# Design review: a nanobody against methylmalonyl-CoA epimerase

Target, methylmalonyl-CoA epimerase: MKINKVDHIGIAVKSIVKALPFYEEVLGLRCIGVETVEEQGVKVAFLAAGETKIELLEPLSEKSPVSMFIKKRGEGIHHLALGVESIEARLAELKEKGIQLIDETPRAGAGGASIAFLHPKSASGVLLELCEKKGGAFHAGN

Starting nanobody (VHH): QVQLVETGGGLVQPGGSLRLSCTASGFISGGYVATWYRQAPGKQRELVAVIETFFGDTNYTDSVRGRFTISRDNTKNMVYLQMNSLKPEDTAVYYCNVGGSKSWGQGTQVTVSS

Structure prediction before any mutation:
């Protein structure tokens, strides 16, 4: 199992418009894009932070998983994404070790990435995402 | 295309219980949420229950809270609705939806009557 980096940290927020000034104006991070990710029911603002990103996640509807997260737990860190070179190989290793997965096969993610979520039970309650950057996704950012 | 098949409906007396099942075949984007809706004759389809996949969080419309329980078995691609303490006003066709699919199944009829 090889993890290259923390790719991003996803933070659930009620509103990107209201949350963004703290990150940009107080912390001096740059917003490098905004994208709608229908698969996760969120609008995402990407903030560059060195080799990683902060992703502010605004729910698209009351039925979004992020909306339900906020209702139960408030705003805060929703998931942590770990960069890998071969997501298929990583998933095969985790499955062989009996690790509980949410996604048993990779899915398309933002920016052409291939992603898969692990069940939070596997990581002390943390929702982990494996993320492999590839070109050629059929969705570019919106 | 996703195909949704709802089962487990039937005729039951007030106070009774039913367990509905939903099988989702095919693959859809955004499959991290599942819902149950219901539609009584001449009425609009209404949300009953929601479950999200990551943490297992649920939400319910007020009229069923405490009586109905939504659950999901990811290993079987199954979504369930346990319906307890059924009332005549729960009579409806029940539909599931996975990931905001625009395709609907035929639903399953629940009738609560003496």
């Amino acid at each position: 199992m090889k993890i290259n980096k923390v790719d991003h940290i996803g933070i659930a927020v009620k509103s990107i418009v209201k949350a963004l000034p703290f990150y940009e104006e107080v912390l001096g991070l740059r917003c490098i894009g905004v994208e709608t990710v229908e698969e996760q029911g969120v609008k995402v603002a990407f903030l560059a932070a060195g080799e990683t990103k902060i992703e502010l996640l605004e729910p698209l509807s009351e039925k979004s998983p992020v909306s339900m997260f906020i209702k139960k737990r408030g705003e805060g860190i929703h998931h942590l994404a770990l960069g890998v070179e071969s997501i298929e190989a990583r998933l095969a290793e985790l499955k062989e070790k009996g690790i509980q997965l949410i996604d048993e096969t990779p899915r398309a993610g933002a920016g052409g990435a291939s992603i898969a979520f692990l069940h939070p039970k596997s990581a002390s309650g943390v929702l982990l995402e494996l993320c492999e950057k590839k070109g050629g996704a059929f969705h570019a950012g919106n | 295309q996703v195909q949704l098949v709802e089962t487990g409906g039937g005729l039951v007396q007030p106070g009774g219980s039913l367990r509905l099942s939903c099988t989702a075949s095919g693959f859809i984007s955004g499959g991290y949420v599942a819902t149950w809706y219901r539609q009584a004759p001449g009425k609009q389809r209404e949300l009953v229950a929601v479950i999200e996949t990551f943490f297992g969080d649920t939400n319910y419309t007020d009229s069923v809270r405490g009586r109905f329980t939504i659950s999901r078995d990811n290993t079987k691609n199954m979504v369930y609705l346990q319906m307890n303490s059924l009332k005549p006003e729960d009579t409806a066709v029940y539909y599931c939806n996975v990931g905001g699919s625009k395709s609907w199944g035929q639903g399953t009829q629940v009738t609560v009557s003496s």

The site combined a helical stretch of the target, from Pro65 to Arg73, with strand residues His78, Arg107, Phe117 and Leu127 and loops carrying Gln40, Lys63, Ile102 and Asp103. The nanobody met it with Tyr32 in CDR1, Tyr37 in the framework, and Val50, Glu52, Phe54, Phe55, Asp57 and Asn59 in CDR2. Numbering is sequential along each chain and follows no antibody scheme.

All structures and changes in binding were computed by a predictive model, and none was measured. Each design was built on and compared with the best one so far, called the working design.

## CDR1 and CDR2 across the helix and strands

The Phe27Asp/Ser29Gly/Tyr32Gly/Ile51Pro design was predicted to bind far less strongly than the starting nanobody. Of these binder residues, only Tyr32 had made steady contact, lying against target Gln40, Ile102, Asp103, Arg107 and Phe117 and hydrogen bonding to Asp103 and Arg107. The variant could not be placed reliably on the target. Loss of the ring and its hydroxyl was a plausible cause, although proline could also have distorted CDR2.

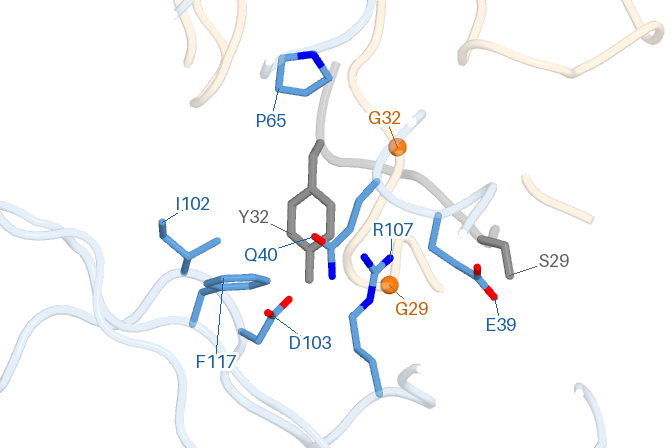
Tyr32Gly and Ser29Gly laid onto the earlier pose, with old side chains in gray, new ones in orange, and target residues including Asp103 and Arg107 in blue. Dashes in these pictures mark polar contacts in a single prediction; the text counts only contacts that most of the models share.

Carrying Gly30Lys/Val50Tyr/Glu52Asp/Asn59Ser, the modelled complex appeared much less stable than the working design, and its geometry was uncertain. Binder Val50 and Glu52 had rested on target Met68, with Glu52 also reaching Pro65, while binder Asn59 had hydrogen bonded to target Lys71. Tyrosine may have crowded the helix, the shorter aspartate and serine may have fallen short of it, and lysine may have been repelled by target Arg107.

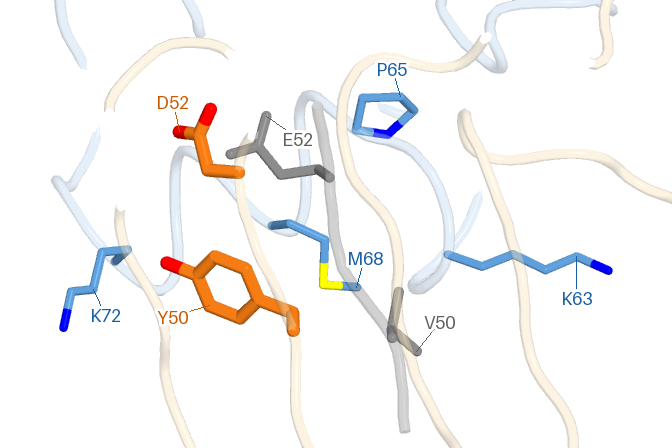
Val50Tyr and Glu52Asp with target Lys63, Pro65, Met68 and Lys72.

The binder with Tyr32Ser/Thr53Val was expected to bind far less avidly than the working design. No dependable arrangement emerged. Binder Thr53 had only grazed target Ile102, so suspicion fell mainly on position 32, where serine kept a hydroxyl but lacked the reach and packing surface of tyrosine.

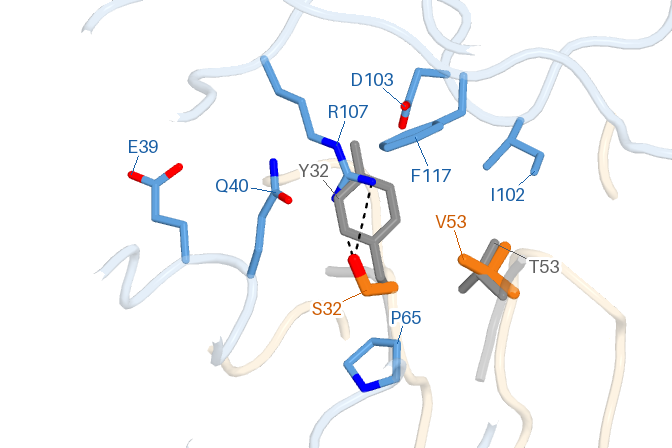
Tyr32Ser and Thr53Val with target Ile102, Asp103, Arg107 and Phe117.

The Gly31Glu/Glu52Tyr change seemed to hurt predicted binding badly and left the docking unresolved. Binder Gly31 had sat at the fringe of target Glu39 and Arg107, where glutamate would add charge and restrict the backbone. A rigid ring at binder position 52 may also have fitted poorly against target Pro65 and Met68.

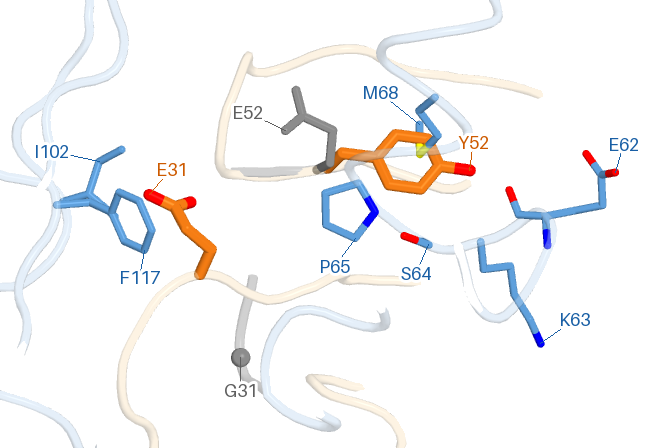
Glu52Tyr and Gly31Glu laid onto the earlier pose, with target Lys63, Pro65 and Met68.

As for Ser29Asp/Tyr32Met, the nanobody ended up with far worse computed binding and no trustworthy placement. Binder Ser29 had had no steady contact to lose. Methionine kept position 32 hydrophobic but could not reproduce tyrosine's hydrogen bonds to target Asp103 and Arg107, suggesting that nonpolar bulk alone might be insufficient there.

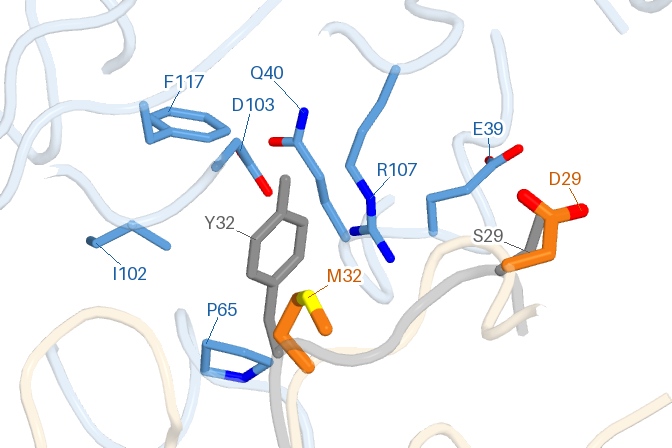
Tyr32Met and Ser29Asp laid onto the earlier pose, with target Gln40, Asp103 and Arg107.

The Gly30Tyr/Phe54Leu/Asp57Leu/Asn59Phe design was predicted to bind much more weakly, in no well-defined orientation. Binder Phe54 had nestled among target Pro65, His78, Ile102, Phe117 and Leu127, a largely hydrophobic patch that leucine would cover less fully. The swaps also removed the groups through which binder Asp57 formed a salt bridge with target Arg73 and binder Asn59 bonded to target Lys71. Any of these losses could have mattered.

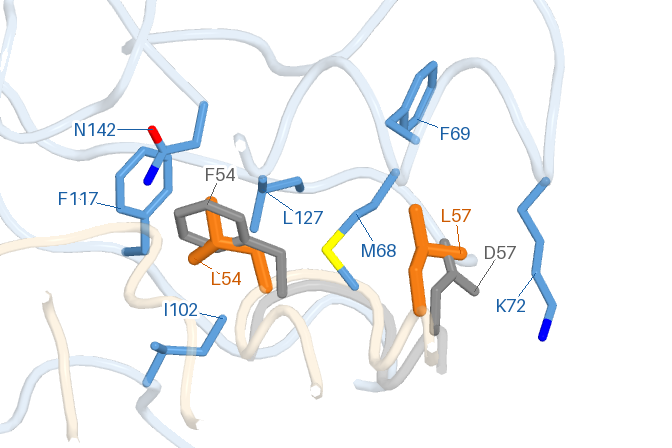
Phe54Leu and Asp57Leu with target Met68, Lys72, Phe117 and Leu127.

With Ser29Pro/Val33Leu, the computed complex appeared far less stable than the working design and had no reliable geometry. The old contacts did not explain this, since they amounted to binder Val33 brushing target Lys63. A change in the shape of CDR1 was one possibility.

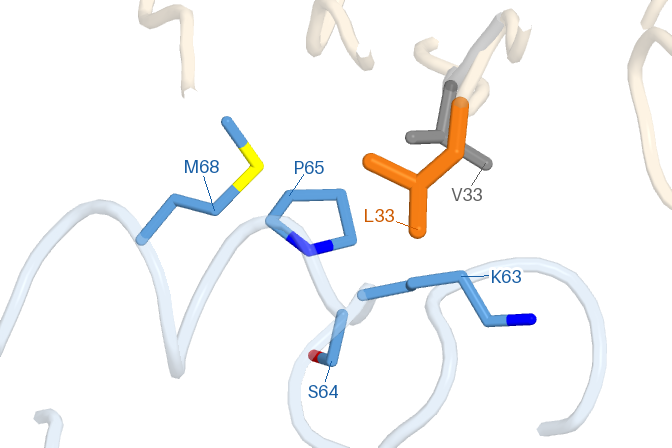
Val33Leu laid onto the earlier pose, with target Lys63, Ser64, Pro65 and Met68.

The binder with Val50Phe/Phe54Tyr was expected to hold the target much less avidly, and its position became uncertain. One swap put a large ring where valine had fitted against target Met68, and the other brought a hydroxyl to the patch around target Phe117 and Leu127. Crowding and the cost of burying a polar group were both plausible causes.

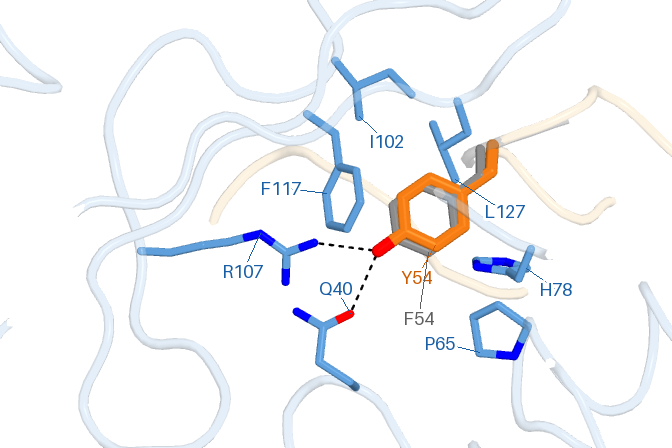
Phe54Tyr with target Pro65, His78, Ile102, Phe117 and Leu127.

The Tyr32Leu/Glu52Asn/Thr53Ile/Phe55Leu change seemed to damage modelled binding severely, yielding no credible docking. Besides binder Tyr32, it removed the ring of Phe55, which had lain against target Phe69, Arg73, Pro120 and Leu127. Leucine probably could not replace these broad, flat surfaces, though the four swaps could not be judged separately. The starting nanobody remained the working design.

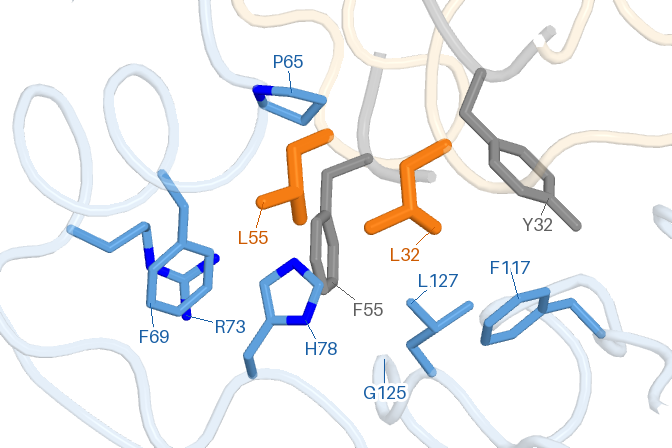
Tyr32Leu and Phe55Leu with target Phe69, Arg73, Phe117 and Leu127.

## The target's Gln40 loop and Lys71

As for Thr53Val/Gly100Phe, the nanobody ended up with far better predicted binding. In CDR3, Gly100 had made no steady contact, whereas Phe100 lay against target Glu39, Gln40, Gly41 and Lys63. An aromatic ring can cover backbone and the aliphatic parts of side chains even on polar loops. Binder Val53 only skimmed target Ile102, as threonine had, so the ring was the likelier source of the gain. Both swaps were carried forward.

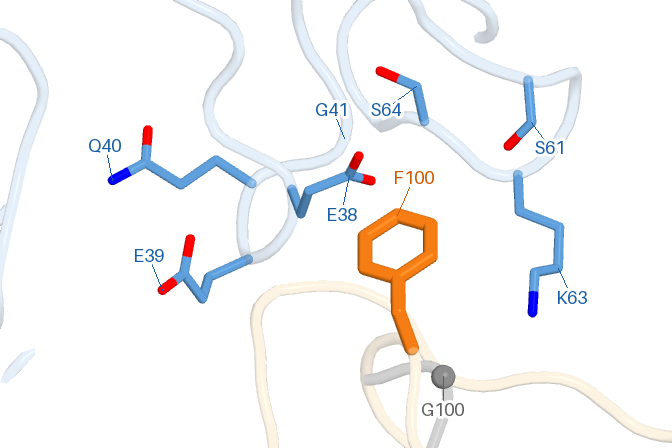
Gly100Phe with target Glu39, Gln40, Gly41 and Lys63.

The Ile28Thr/Asn59Asp design was predicted to bind more strongly. At binder position 59, a hydrogen bond to target Lys71 became a salt bridge, adding a complementary charge with little change in size. Binder Thr28, like the isoleucine before it, made no lasting contact, while binder Val33 now settled against target Pro65. The salt bridge was the most direct explanation, and both swaps joined the working design.

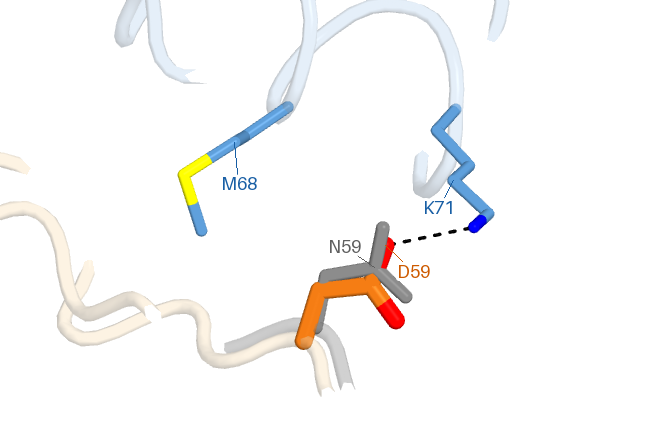
Asn59Asp with target Met68 and Lys71.

Carrying Asp59Asn/Phe100Gly, the modelled complex appeared far less stable than the working design. The salt bridge to target Lys71 reverted to a hydrogen bond, and binder position 100 lost its packing against target Glu39, Gln40, Gly41, Lys63 and Ser64. This supported the joint value of binder Asp59 and Phe100 without separating their contributions, and both were retained.

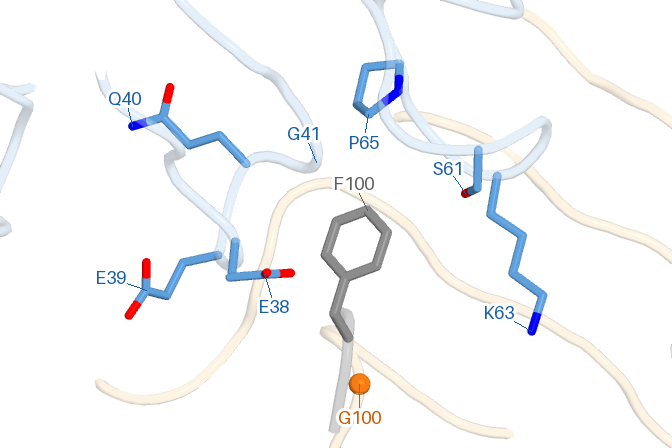
Phe100Gly with target Glu39, Gln40, Gly41 and Lys63.

## The aromatic contacts and the rim at target Arg107

The binder with Gly30Phe/Tyr32Ile/Phe54Val/Phe55Tyr was expected to bind far less avidly and could not be docked with confidence. Branched aliphatic side chains replaced both rings that had shared target Ile102 and Phe117, probably leaving that surface poorly covered. Neither the new ring at binder position 30 nor the hydroxyl at 55 could be assessed on its own.

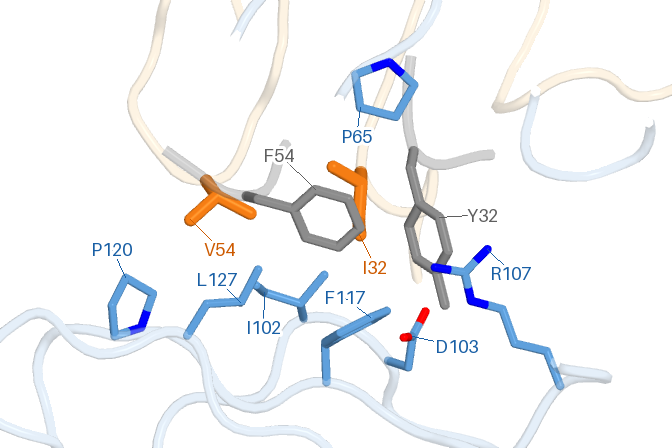
Tyr32Ile and Phe54Val with target Ile102, Asp103, Arg107 and Phe117.

The Ser29Asp/Phe55Ile change seemed to hurt computed binding greatly. Binder Ile55 still touched target Arg73 but lost Phe69, Pro120 and Leu127, consistent with a need for a broad ring. Binder position 29 traded a hydrogen bond to target Arg107 for a salt bridge, but also brought its negative charge close to target Asp103. That repulsion may have cancelled the benefit of the new pairing.

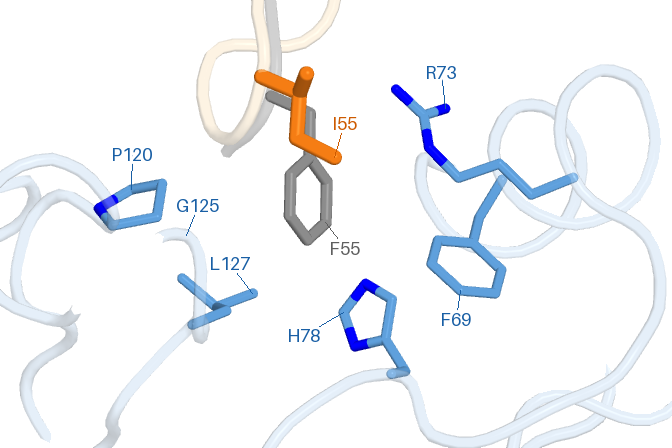
Phe55Ile with target Phe69, Arg73, Pro120 and Leu127.

As for Phe54Tyr/Thr58Ile, the nanobody ended up with worse predicted binding. Binder Tyr54 kept most of the old packing but lost target Ile102, perhaps shifting to accommodate its hydroxyl. Binder position 58 lost a backbone hydrogen bond to target Lys72 and only brushed Met68. A new salt bridge between binder Asp57 and target Lys72 did not appear to compensate, and the working design stayed unchanged.

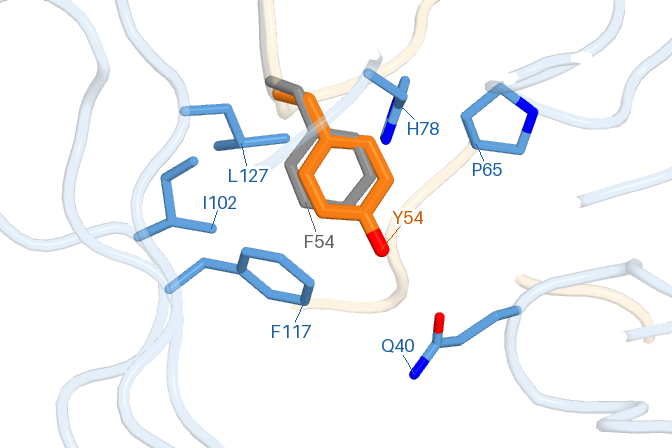
Phe54Tyr with target Pro65, His78, Ile102, Phe117 and Leu127.

The Gly30Thr/Gly31Gln/Ile51Leu/Thr58Asp design was predicted to bind more strongly. Where binder Gly30 had scarcely reached target Arg107, Thr30 hydrogen bonded to target Asp103, to the backbone of Ile102 and, through its own backbone, to Arg107. Binder Ser29 also gained packing against that arginine. A small, neutral hydroxyl side chain plausibly suited this rim of mixed charges.

Binder Gln31 and Leu51 made no steady contact, and Asp58 only grazed target Met68, so Thr30 was the likeliest contributor, though it was never tested alone. The backbone bond from binder position 58 to target Lys72 was lost here too, which pointed toward Tyr54 as the previous design's main liability. All four swaps were kept.

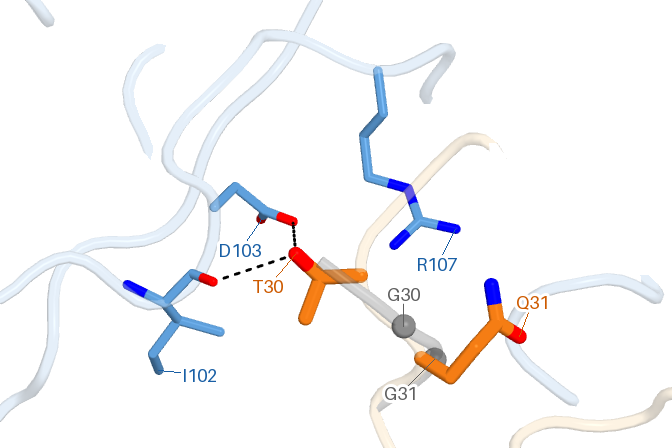
Gly30Thr and Gly31Gln with target Ile102, Asp103 and Arg107.

## The whole interface

The best design overall carried Ile28Thr/Gly30Thr/Gly31Gln/Ile51Leu/Thr53Val/Thr58Asp/Asn59Asp/Gly100Phe. It was predicted to bind far better than the starting nanobody, through a confidently modelled interface.

Final nanobody: QVQLVETGGGLVQPGGSLRLSCTASGFTSTQYVATWYRQAPGKQRELVAVLEVFFGDDDYTDSVRGRFTISRDNTKNMVYLQMNSLKPEDTAVYYCNVGFSKSWGQGTQVTVSS

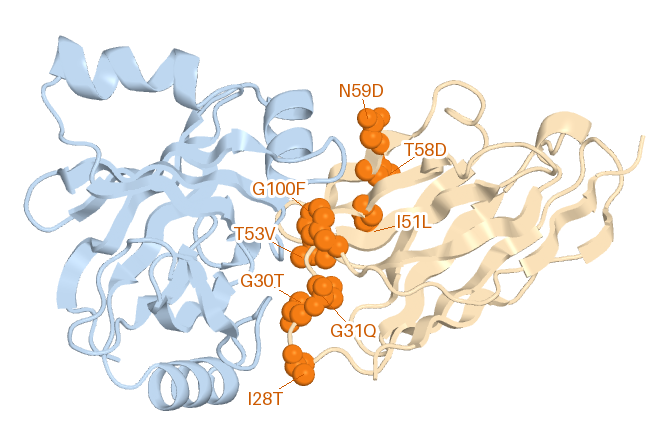
The whole final complex, with the target in pale blue, the binder in pale orange and side chains that differ from the start as orange spheres.

The predictions favored an interface carried by aromatic side chains at binder positions 32, 54, 55 and 100. Tyrosine at 32 combined packing with hydrogen bonds to target Asp103 and Arg107. Phenylalanines at 54 and 55 covered the hydrophobic surface around target Phe69, Phe117 and Leu127, and another at 100 extended the interface onto the target's Gln40 loop.

Around those rings, the predictions favored matched polar groups: aspartates at binder positions 57 and 59 opposite target Arg73 and Lys71, and small hydroxyl side chains at 29 and 30 beside target Arg107 and Asp103. They also favored designs that kept binder Val50 and Glu52 against target Met68.

They disfavored designs that replaced the central rings with small or aliphatic residues, added a hydroxyl at binder position 54, enlarged the side chains at 33 or 50, or put aspartate at 29, a large residue at 30, or proline at 29 or 51. Every design combined several swaps, so these preferences at single positions remained inferences, best supported where different designs agreed, as at binder Tyr32.